# Fitting a helical minibinder to a polyketide cyclase

How can a binder cover small nonpolar patches when they lie among carboxylates and exposed backbone groups that are already well served by water? That is the problem posed by this site on a polyketide cyclase from Actinomycetes. Every structure and binding effect described here is computed, not measured.

Target sequence: MTDHAVLHSSFTLERTYPHPPARVFAALADRDQKAKWFGGAGDPDTTWEFDFREGGRELQHGPFEGRMSTYDAIYHDIVDDERVVYSYTMVIDGTRLSASLATFELSPTDDGGTHLTLTEQGAYFDDVDDPAERERGTAELLDLLGATLAD

Starting binder, 93 residues: NEERLDRLEKFINFYTDIAELWMKGLAAGKGSPEMVKRLLQKLYRRVASVYKRVEENEEDKKQARAQRLAQGLKTLLENIQKDIDEAERLIKQ

Predicted starting complex, target first:
């Protein structure tokens, strides 16, 4: 891969949570619940706009792990308890890293839990960020999401 | 800036509650000590970053409330480290 190319990459992550779809969906849809697992939420120096509706915007701007981060997203499709589709860009220290489309799908399991699938498709600019690192970081966020459901 | 200090206080309370929730889960035999340790280390880094910014903020150095909250952050960091150590002990079993 060259430093001056756009890399197109996609990944799919799956988790099964022992909680019903409505409970898992609330972790995506409710500001206070999402704050427990997503990004720099809760940081006193981070601006966080969160308008969870079709056409709504989610913006996080502030310090994250020692750097200035901007996550800027638009929601495109929302089906309660079943699906969320959004696109987002990432900027770190003024450098645009990527533009992505993300799809959450939730389905019930036979034992009353939820099967969650997250599919991301992205363009990664100039070898600044590695899609494999994005996938690993996203997998950690899904593990964190699951851990916040245990109440 | 009182609004910022209100958010800092909420930050401390929120992260205290989250770490407590995860450790209660481990005590009840739920979850993975390896995963919880990883997540606690992430929380530690987030709290440490905020603590450093409070220590370096010239306005905060002059304000008694900010200094009390900085001590709260320090206590939170110490408690998260104890929780990390406990998760590590469980891993070694």
């Amino acid at each position: 891969m060259t430093d001056h190319a756009v890399l197109h990459s996609s990944f799919t992550l799956e988790r099964t949570y022992p909680h019903p779809p409505a409970r898992v969906f609330a972790a995506l849809a409710d500001r206070d619940q999402k704050a427990k697992w997503f990004g720099g939420a809760g940081d006193p120096d981070t601006t966080w706009e969160f308008d969870f509706r079709e056409g709504g915007r989610e913006l996080q701007h502030g310090p994250f792990e020692g750097r200035m981060s901007t996550y800027d997203a638009i929601y495109h499709d929302i089906v309660d308890d079943e699906r969320v589709v959004y696109s987002y860009t990432m900027v770190i220290d003024g450098t645009r890293l990527s533009a992505s489309l993300a799809t959450f799908e939730l389905s019930p399991t036979d034992d009353g839990g939820t099967h969650l699938t997250l599919t991301e498709q992205g363009a990664y600019f100039d070898d600044v960020d590695d899609p494999a690192e994005r996938e690993r970081g996203t997998a950690e966020l899904l593990d964190l999401l699951g851990a916040t459901l245990a109440d | 800036n009182e609004e910022r200090l209100d958010r800092l206080e909420k930050f401390i309370n929120f992260y205290t509650d989250i770490a407590e929730l995860w450790m209660k889960g481990l005590a009840a035999g739920k979850g993975s000590p390896e995963m919880v340790k990883r997540l606690l280390q992430k929380l530690y880094r987030r709290v440490a970053s905020v603590y450093k910014r409070v220590e370096e903020n010239e306005e905060d150095k002059k304000q008694a409330r900010a200094q009390r909250l900085a001590q709260g952050l320090k206590t939170l960091l110490e408690n998260i480290q104890k929780d990390i150590d406990e998760a590590e002990r469980l891993i070694k079993q």

The binder presents its first two helices to the site. They meet a target loop around P44, a target helix carrying A35 and K36, and another target helix carrying E140, D143 and L144. Below, residues belong to the binder unless marked as the target's. Each mutant is made from the current lead and compared with it, beginning with the starting design.

## 1. R7Y, F11L and L21H

What happens when helix 1 takes R7Y, F11L and L21H?

Result: The predicted effect is negative, and the lead stays. In the lead, R7 hydrogen-bonds to the backbone of target P44, F11 covers target G42 through P44, and L21 meets target D151. The mutant cannot be placed reliably, so a weaker hold on the loop is only an inference.

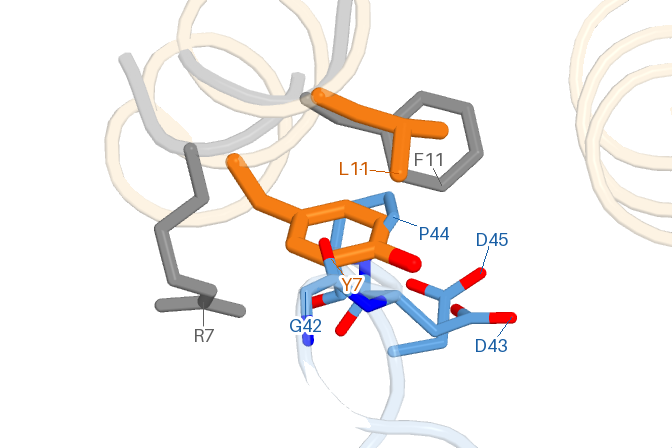
R7Y and F11L are laid onto the earlier pose by target G42 through D45, with old side chains gray, new ones orange and target residues blue. Each close-up shows one of several predicted models, with close polar atoms joined by dashes; the text counts only contacts that most of the models share.

## 2. L8H, F11I and L21M

How does the binder respond to L8H, F11I and L21M?

Result: This mutant has a negative predicted effect and is dropped. L8 and F11 originally lie against target P44, and L21 against target D151; their replacements' contacts are uncertain. Both mutants so far remove the F11 ring, suggesting that its flat face suits the loop, though neither isolates it.

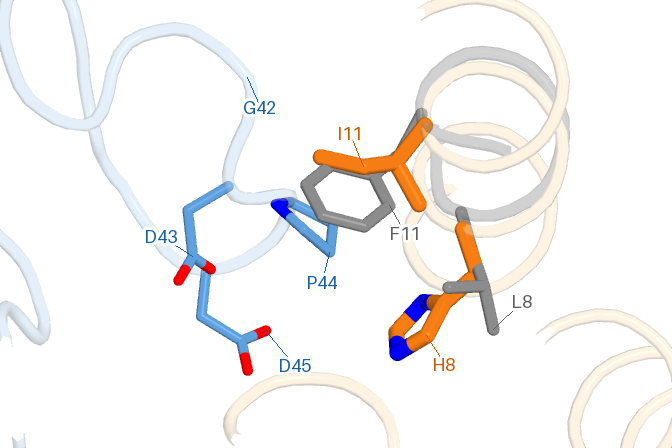
F11I and L8H appear beside target G42, D43, P44 and D45.

## 3. L8F and L39P

What follows from pairing L8F with L39P in helix 2?

Result: The predicted effect is neutral, so the lead is unchanged. F8 keeps leucine's contact with target P44. P39 touches target D143 and A147 as well as L144, although proline usually strains a helix. Elsewhere, R45 pairs with target E140 and R46 bonds to the backbone of target W37, while M35 leaves target D143.

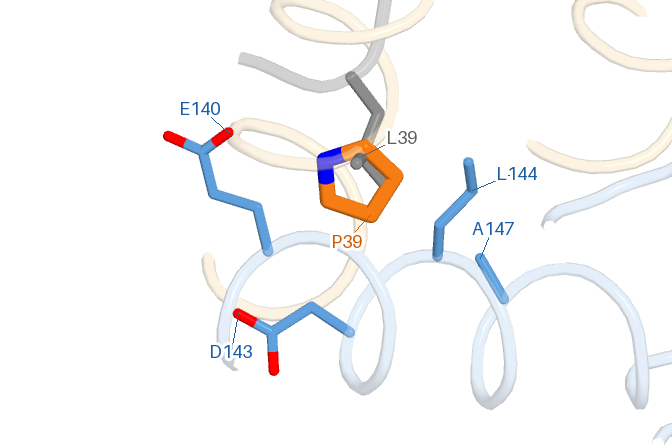
L39P is shown with target E140, D143, L144 and A147.

## 4. L8V and L39E

What if the same positions take L8V and L39E?

Result: Here the predicted effect is negative, and neither mutation is kept. The original leucines rest on target P44 and L144, but no dependable binding arrangement emerges for the mutant. Glutamate plausibly fits poorly against a nonpolar residue flanked by acids, though V8 may contribute.

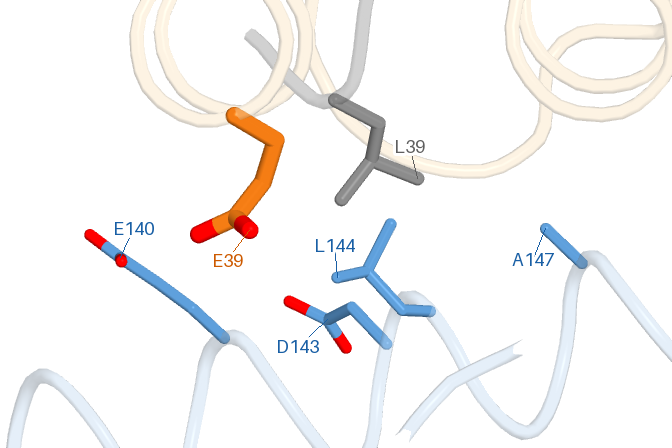
L39E is drawn near target E140, D143, L144 and A147.

## 5. R7W and W22F

How do the aromatic mutations R7W and W22F fare together?

Result: Their predicted effect is negative, leaving the lead in place. R7 bonds to the backbone of target P44 and W22 covers target L144 and A147, while the mutant's placement is unresolved. An aromatic at position 7 has now accompanied two setbacks, hinting that arginine's flexible, hydrogen-bonding side chain is useful there.

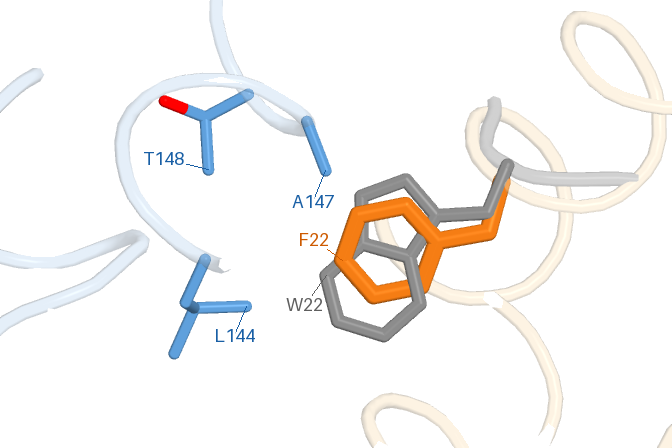
W22F is overlaid on the earlier pose beside target L144, A147 and T148.

## 6. R46E and R53Y

What comes of replacing two helix 2 arginines through R46E and R53Y?

Result: The predicted effect is strongly negative, and the mutant is discarded. In the lead, R46 bonds to the backbone of target G39, while R53 forms salt bridges with target D43 and D45 and touches target P63. No trustworthy pose shows the new contacts, but making this face more acidic near an acidic loop is a plausible cost.

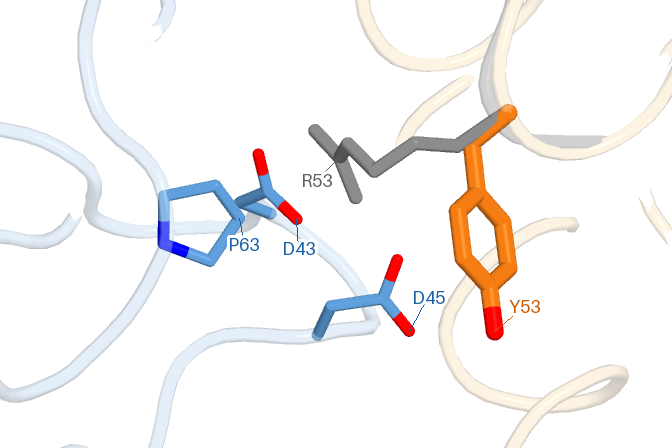
R53Y is superimposed on the earlier pose with target D43, D45 and P63.

## 7. W22F and K42I

What does W22F do when its partner is K42I?

Result: The predicted effect is strongly positive, and this mutant becomes the current lead. F22 retains tryptophan's contacts with target L144 and A147 and adds target T148. I42 trades lysine's salt bridge with target E140 for close packing against target E140 and L144. L21 also reaches target T148, and R46 bonds to the backbone of target W37. A better nonpolar enclosure of target L144 may explain the gain, but neither mutation is tested alone.

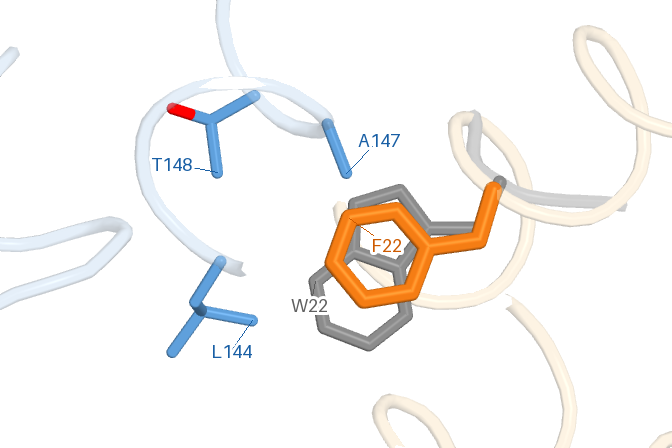
W22F is shown against target L144, A147 and T148.

## 8. G25K and G31L

What happens when G25K in helix 1 and G31L in the following loop add side chains?

Result: A positive predicted effect makes this the current lead. Neither glycine holds a steady target contact. K25 hydrogen-bonds to the backbone of target A147 and L149 and forms a salt bridge with target D151, while L31 only grazes target A147. Lysine's charge should suit the free carbonyls at the end of a helix, though replacing flexible glycines could also matter.

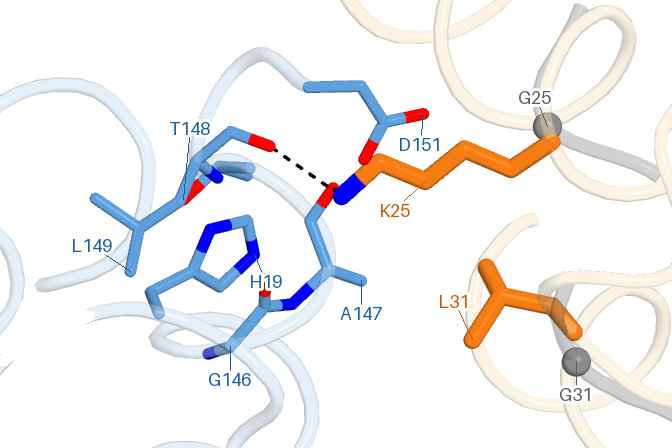
G25K and G31L appear with target H19, G146 through L149, and D151.

## 9. L21F, L31V and R46E

How does the current lead respond to L21F, L31V and R46E?

Result: The combination is strongly negative in its predicted effect and is not kept. F21 extends from target T148 to L149 and A150, while V31 loses a faint touch on target A147. E46 gives up the bond to the backbone of target W37 and scarcely reaches target G39. R46E is the likeliest cause, since it recurs in both large losses and a carboxylate cannot donate a hydrogen bond to a carbonyl.

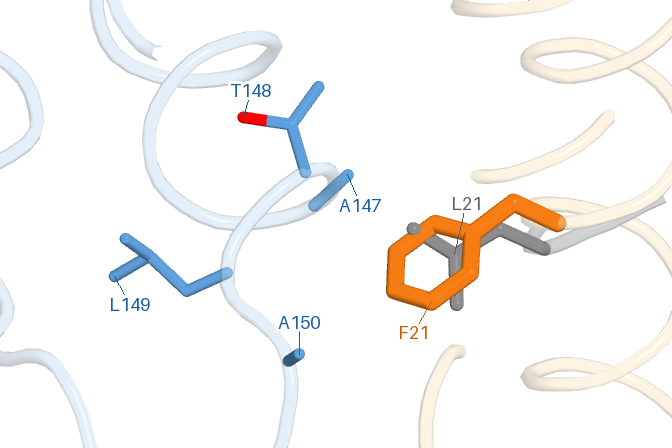
L21F is drawn beside target A147, T148, L149 and A150.

## 10. K25L, L39Y and K62D

What is the outcome of K25L and L39Y, with K62D in helix 3?

Result: The predicted effect is large and negative, so the lead stands. L25 exchanges lysine's backbone bonds and salt bridge for contact with target A150. Y39 adds a backbone bond to target D143 and touches target A147, but L21, M35 and I42 lose target T148, D143 and L144, respectively. Position 62 stays out of contact. Both lost polar bonds and crowding by tyrosine are plausible causes.

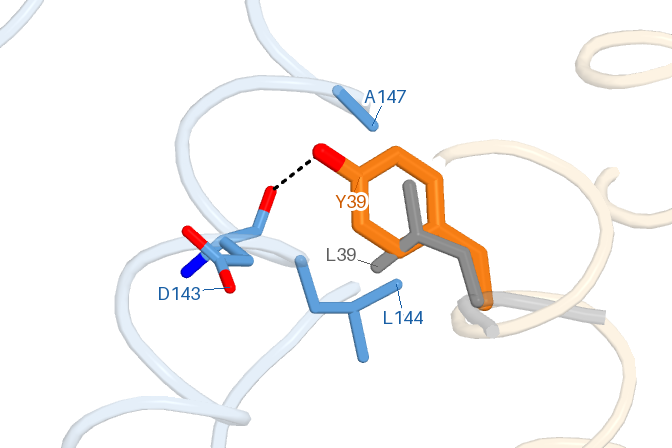
L39Y is shown with target D143, L144 and A147.

## 11. R4N, F22Y and L31S

Where do R4N, F22Y and L31S take the design?

Result: With a negative predicted effect, none is carried forward. N4 loses the salt bridge to target D45, and S31 no longer brushes target A147. Y22 keeps target A147 but loses target L144 and T148, suggesting that a hydroxyl sits awkwardly on this largely nonpolar patch.

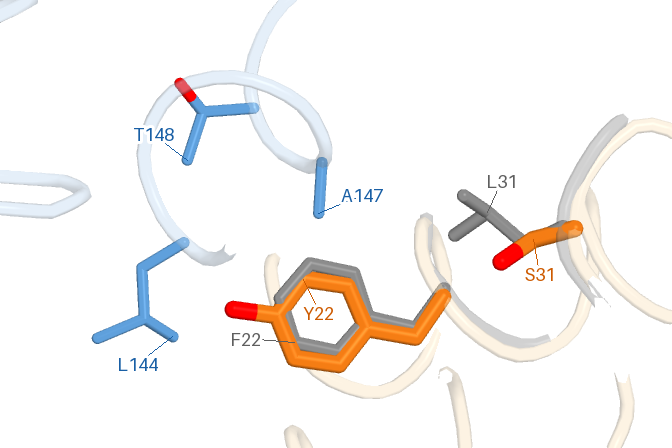
F22Y and L31S appear near target L144, A147 and T148.

## 12. R38K and R46H

What difference do R38K and R46H make?

Result: The predicted effect is negligible, and the lead remains. K38 preserves the salt bridge with target D143 and also touches target E140. H46 hydrogen-bonds to target D43 in place of arginine's contacts with target W37 and G39. Each replacement apparently supplies an adequate polar interaction.

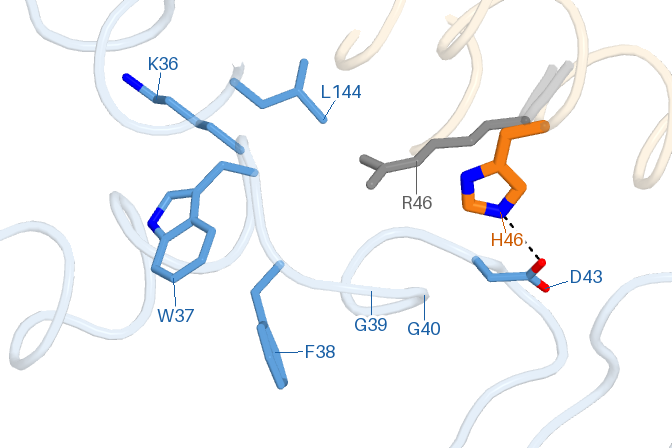
R46H is drawn among target K36 through G40, D43 and L144.

## 13. L8A, K30R and R53E

How do L8A, K30R and the charge reversal R53E add up?

Result: Overall the predicted effect is neutral, so the lead is retained. A8 leaves target P44 and just skims target G42. E53 replaces the salt bridges to target D43 and D45 with a like charge near the latter, and R46 loses target G39. Meanwhile, R30 turns a glancing contact with target D151 into a salt bridge. That may compensate, but the contacts do not fully explain the tolerance.

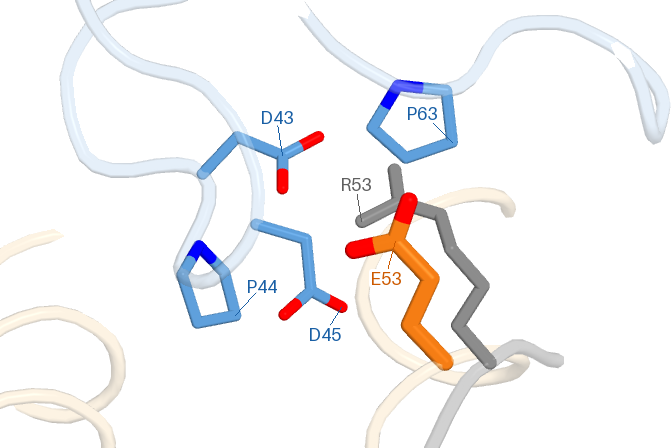
R53E is shown beside target D43, P44, D45 and P63.

## 14. L8Y and F14Y

What do the tyrosines of L8Y and F14Y change?

Result: The predicted effect is about nil, and neither is adopted. Y8 stays on target P44 and hydrogen-bonds to target D45. Y14 keeps target A35 but trades target K36 for a bond to target D32. Among other shifts, K10 gains a salt bridge while R4 and R45 lose theirs, so gains and losses may cancel.

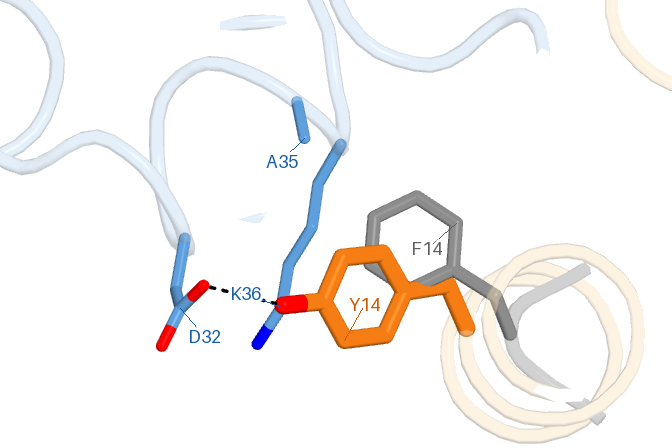
F14Y appears with target D32, A35 and K36.

## 15. I42V and R46K

How do the conservative mutations I42V and R46K compare with the current lead?

Result: They have a neutral predicted effect and are left behind. The shorter V42 keeps target E140 but loses target L144. K46 bonds to the backbone of target G39 instead of W37, and K30 settles against target D151. Direct contact between position 42 and target L144 thus seems dispensable here.

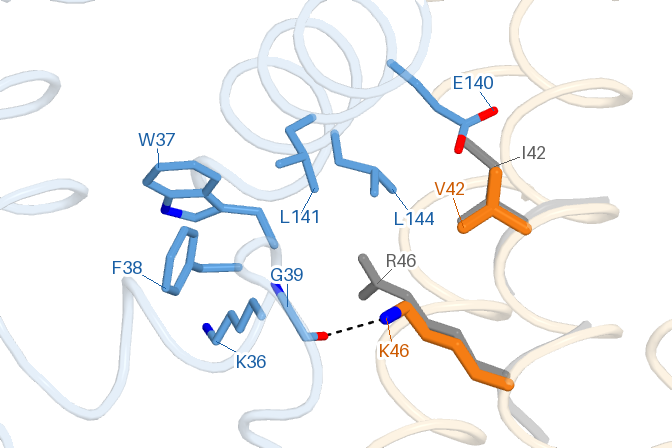
R46K and I42V are drawn with target K36 through G39, E140, L141 and L144.

## 16. F14W, K25Q and M35N

What results from F14W, K25Q and M35N?

Result: The predicted effect comes out negative, and the lead holds. W14 keeps target A35 but shifts from target K36 to G42. Q25 rests on target A150 without lysine's backbone bonds or salt bridge, and N35 leaves target D143. F22 loses target T148 as L21 gains target A150. Both replacements of K25 accompany losses, which supports a role for its charge without isolating it.

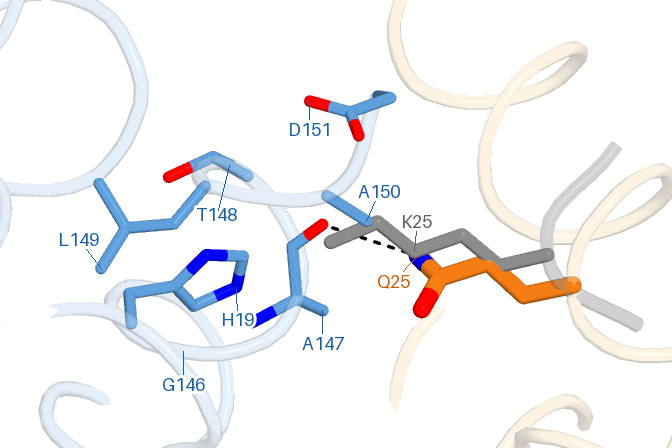
K25Q is shown near target H19 and G146 through D151.

## 17. F14M, R45E and Q63S

What happens with F14M, R45E and the loop mutation Q63S?

Result: The predicted effect is positive, making this mutant the current lead. M14 contacts target A35 and K36, as phenylalanine does. E45 loses arginine's salt bridge with target E140, and position 63 has no steady contact either way. K30 closes on target D151, while R46 loses target G39. These contacts do not readily explain the gain, and no single mutation can be credited.

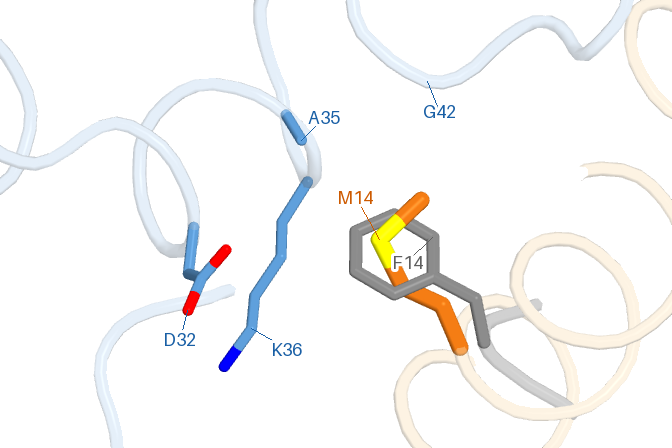
F14M appears beside target D32, A35, K36 and G42.

## What this target wants from a binder

Mutant 17 is the best design overall, carrying F14M, W22F, G25K, G31L, K42I, R45E and Q63S. Relative to the start, the predicted effect is strongly positive, and the interface is modelled with confidence.

Final sequence: NEERLDRLEKFINMYTDIAELFMKKLAAGKLSPEMVKRLLQILYERVASVYKRVEENEEDKKSARAQRLAQGLKTLLENIQKDIDEAERLIKQ

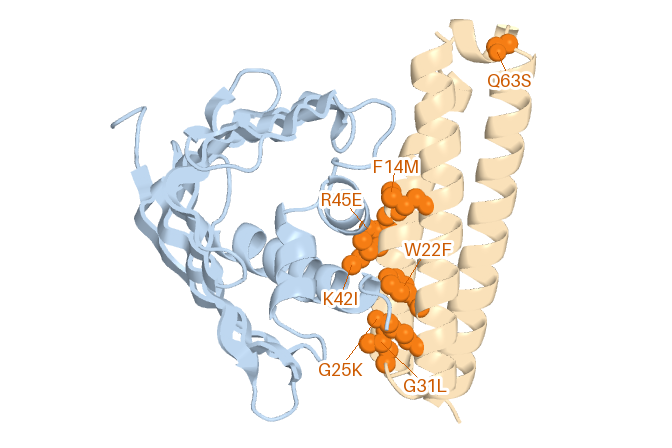
The final complex shows the target in pale blue and the binder in pale orange, with side chains that differ from the start as orange spheres.

The predictions favor a nonpolar cluster around target L144, A147 and T148, built from L21, F22, L39 and isoleucine or valine at 42. Positive charges line its edge, with arginine or lysine at 38 facing target D143, K30 facing target D151, and K25 bonding to the backbone of target G146, A147 and L149.

At the target's P44 loop, they favor keeping R7 and the aromatic F11. Position 46 appears to need a hydrogen-bond donor, whether arginine, lysine or histidine, and methionine at 14 suits target A35 and K36. R4 and R53 complement the loop's acids, although position 53, like position 8, can tolerate change.

Because the mutations come in groups, the warnings are inferences too. The predictions weigh most clearly against glutamate at 46, and more tentatively against removing K25, glutamate or tyrosine at 39, tyrosine at 22, aromatics at 7, and aliphatic replacements for F11.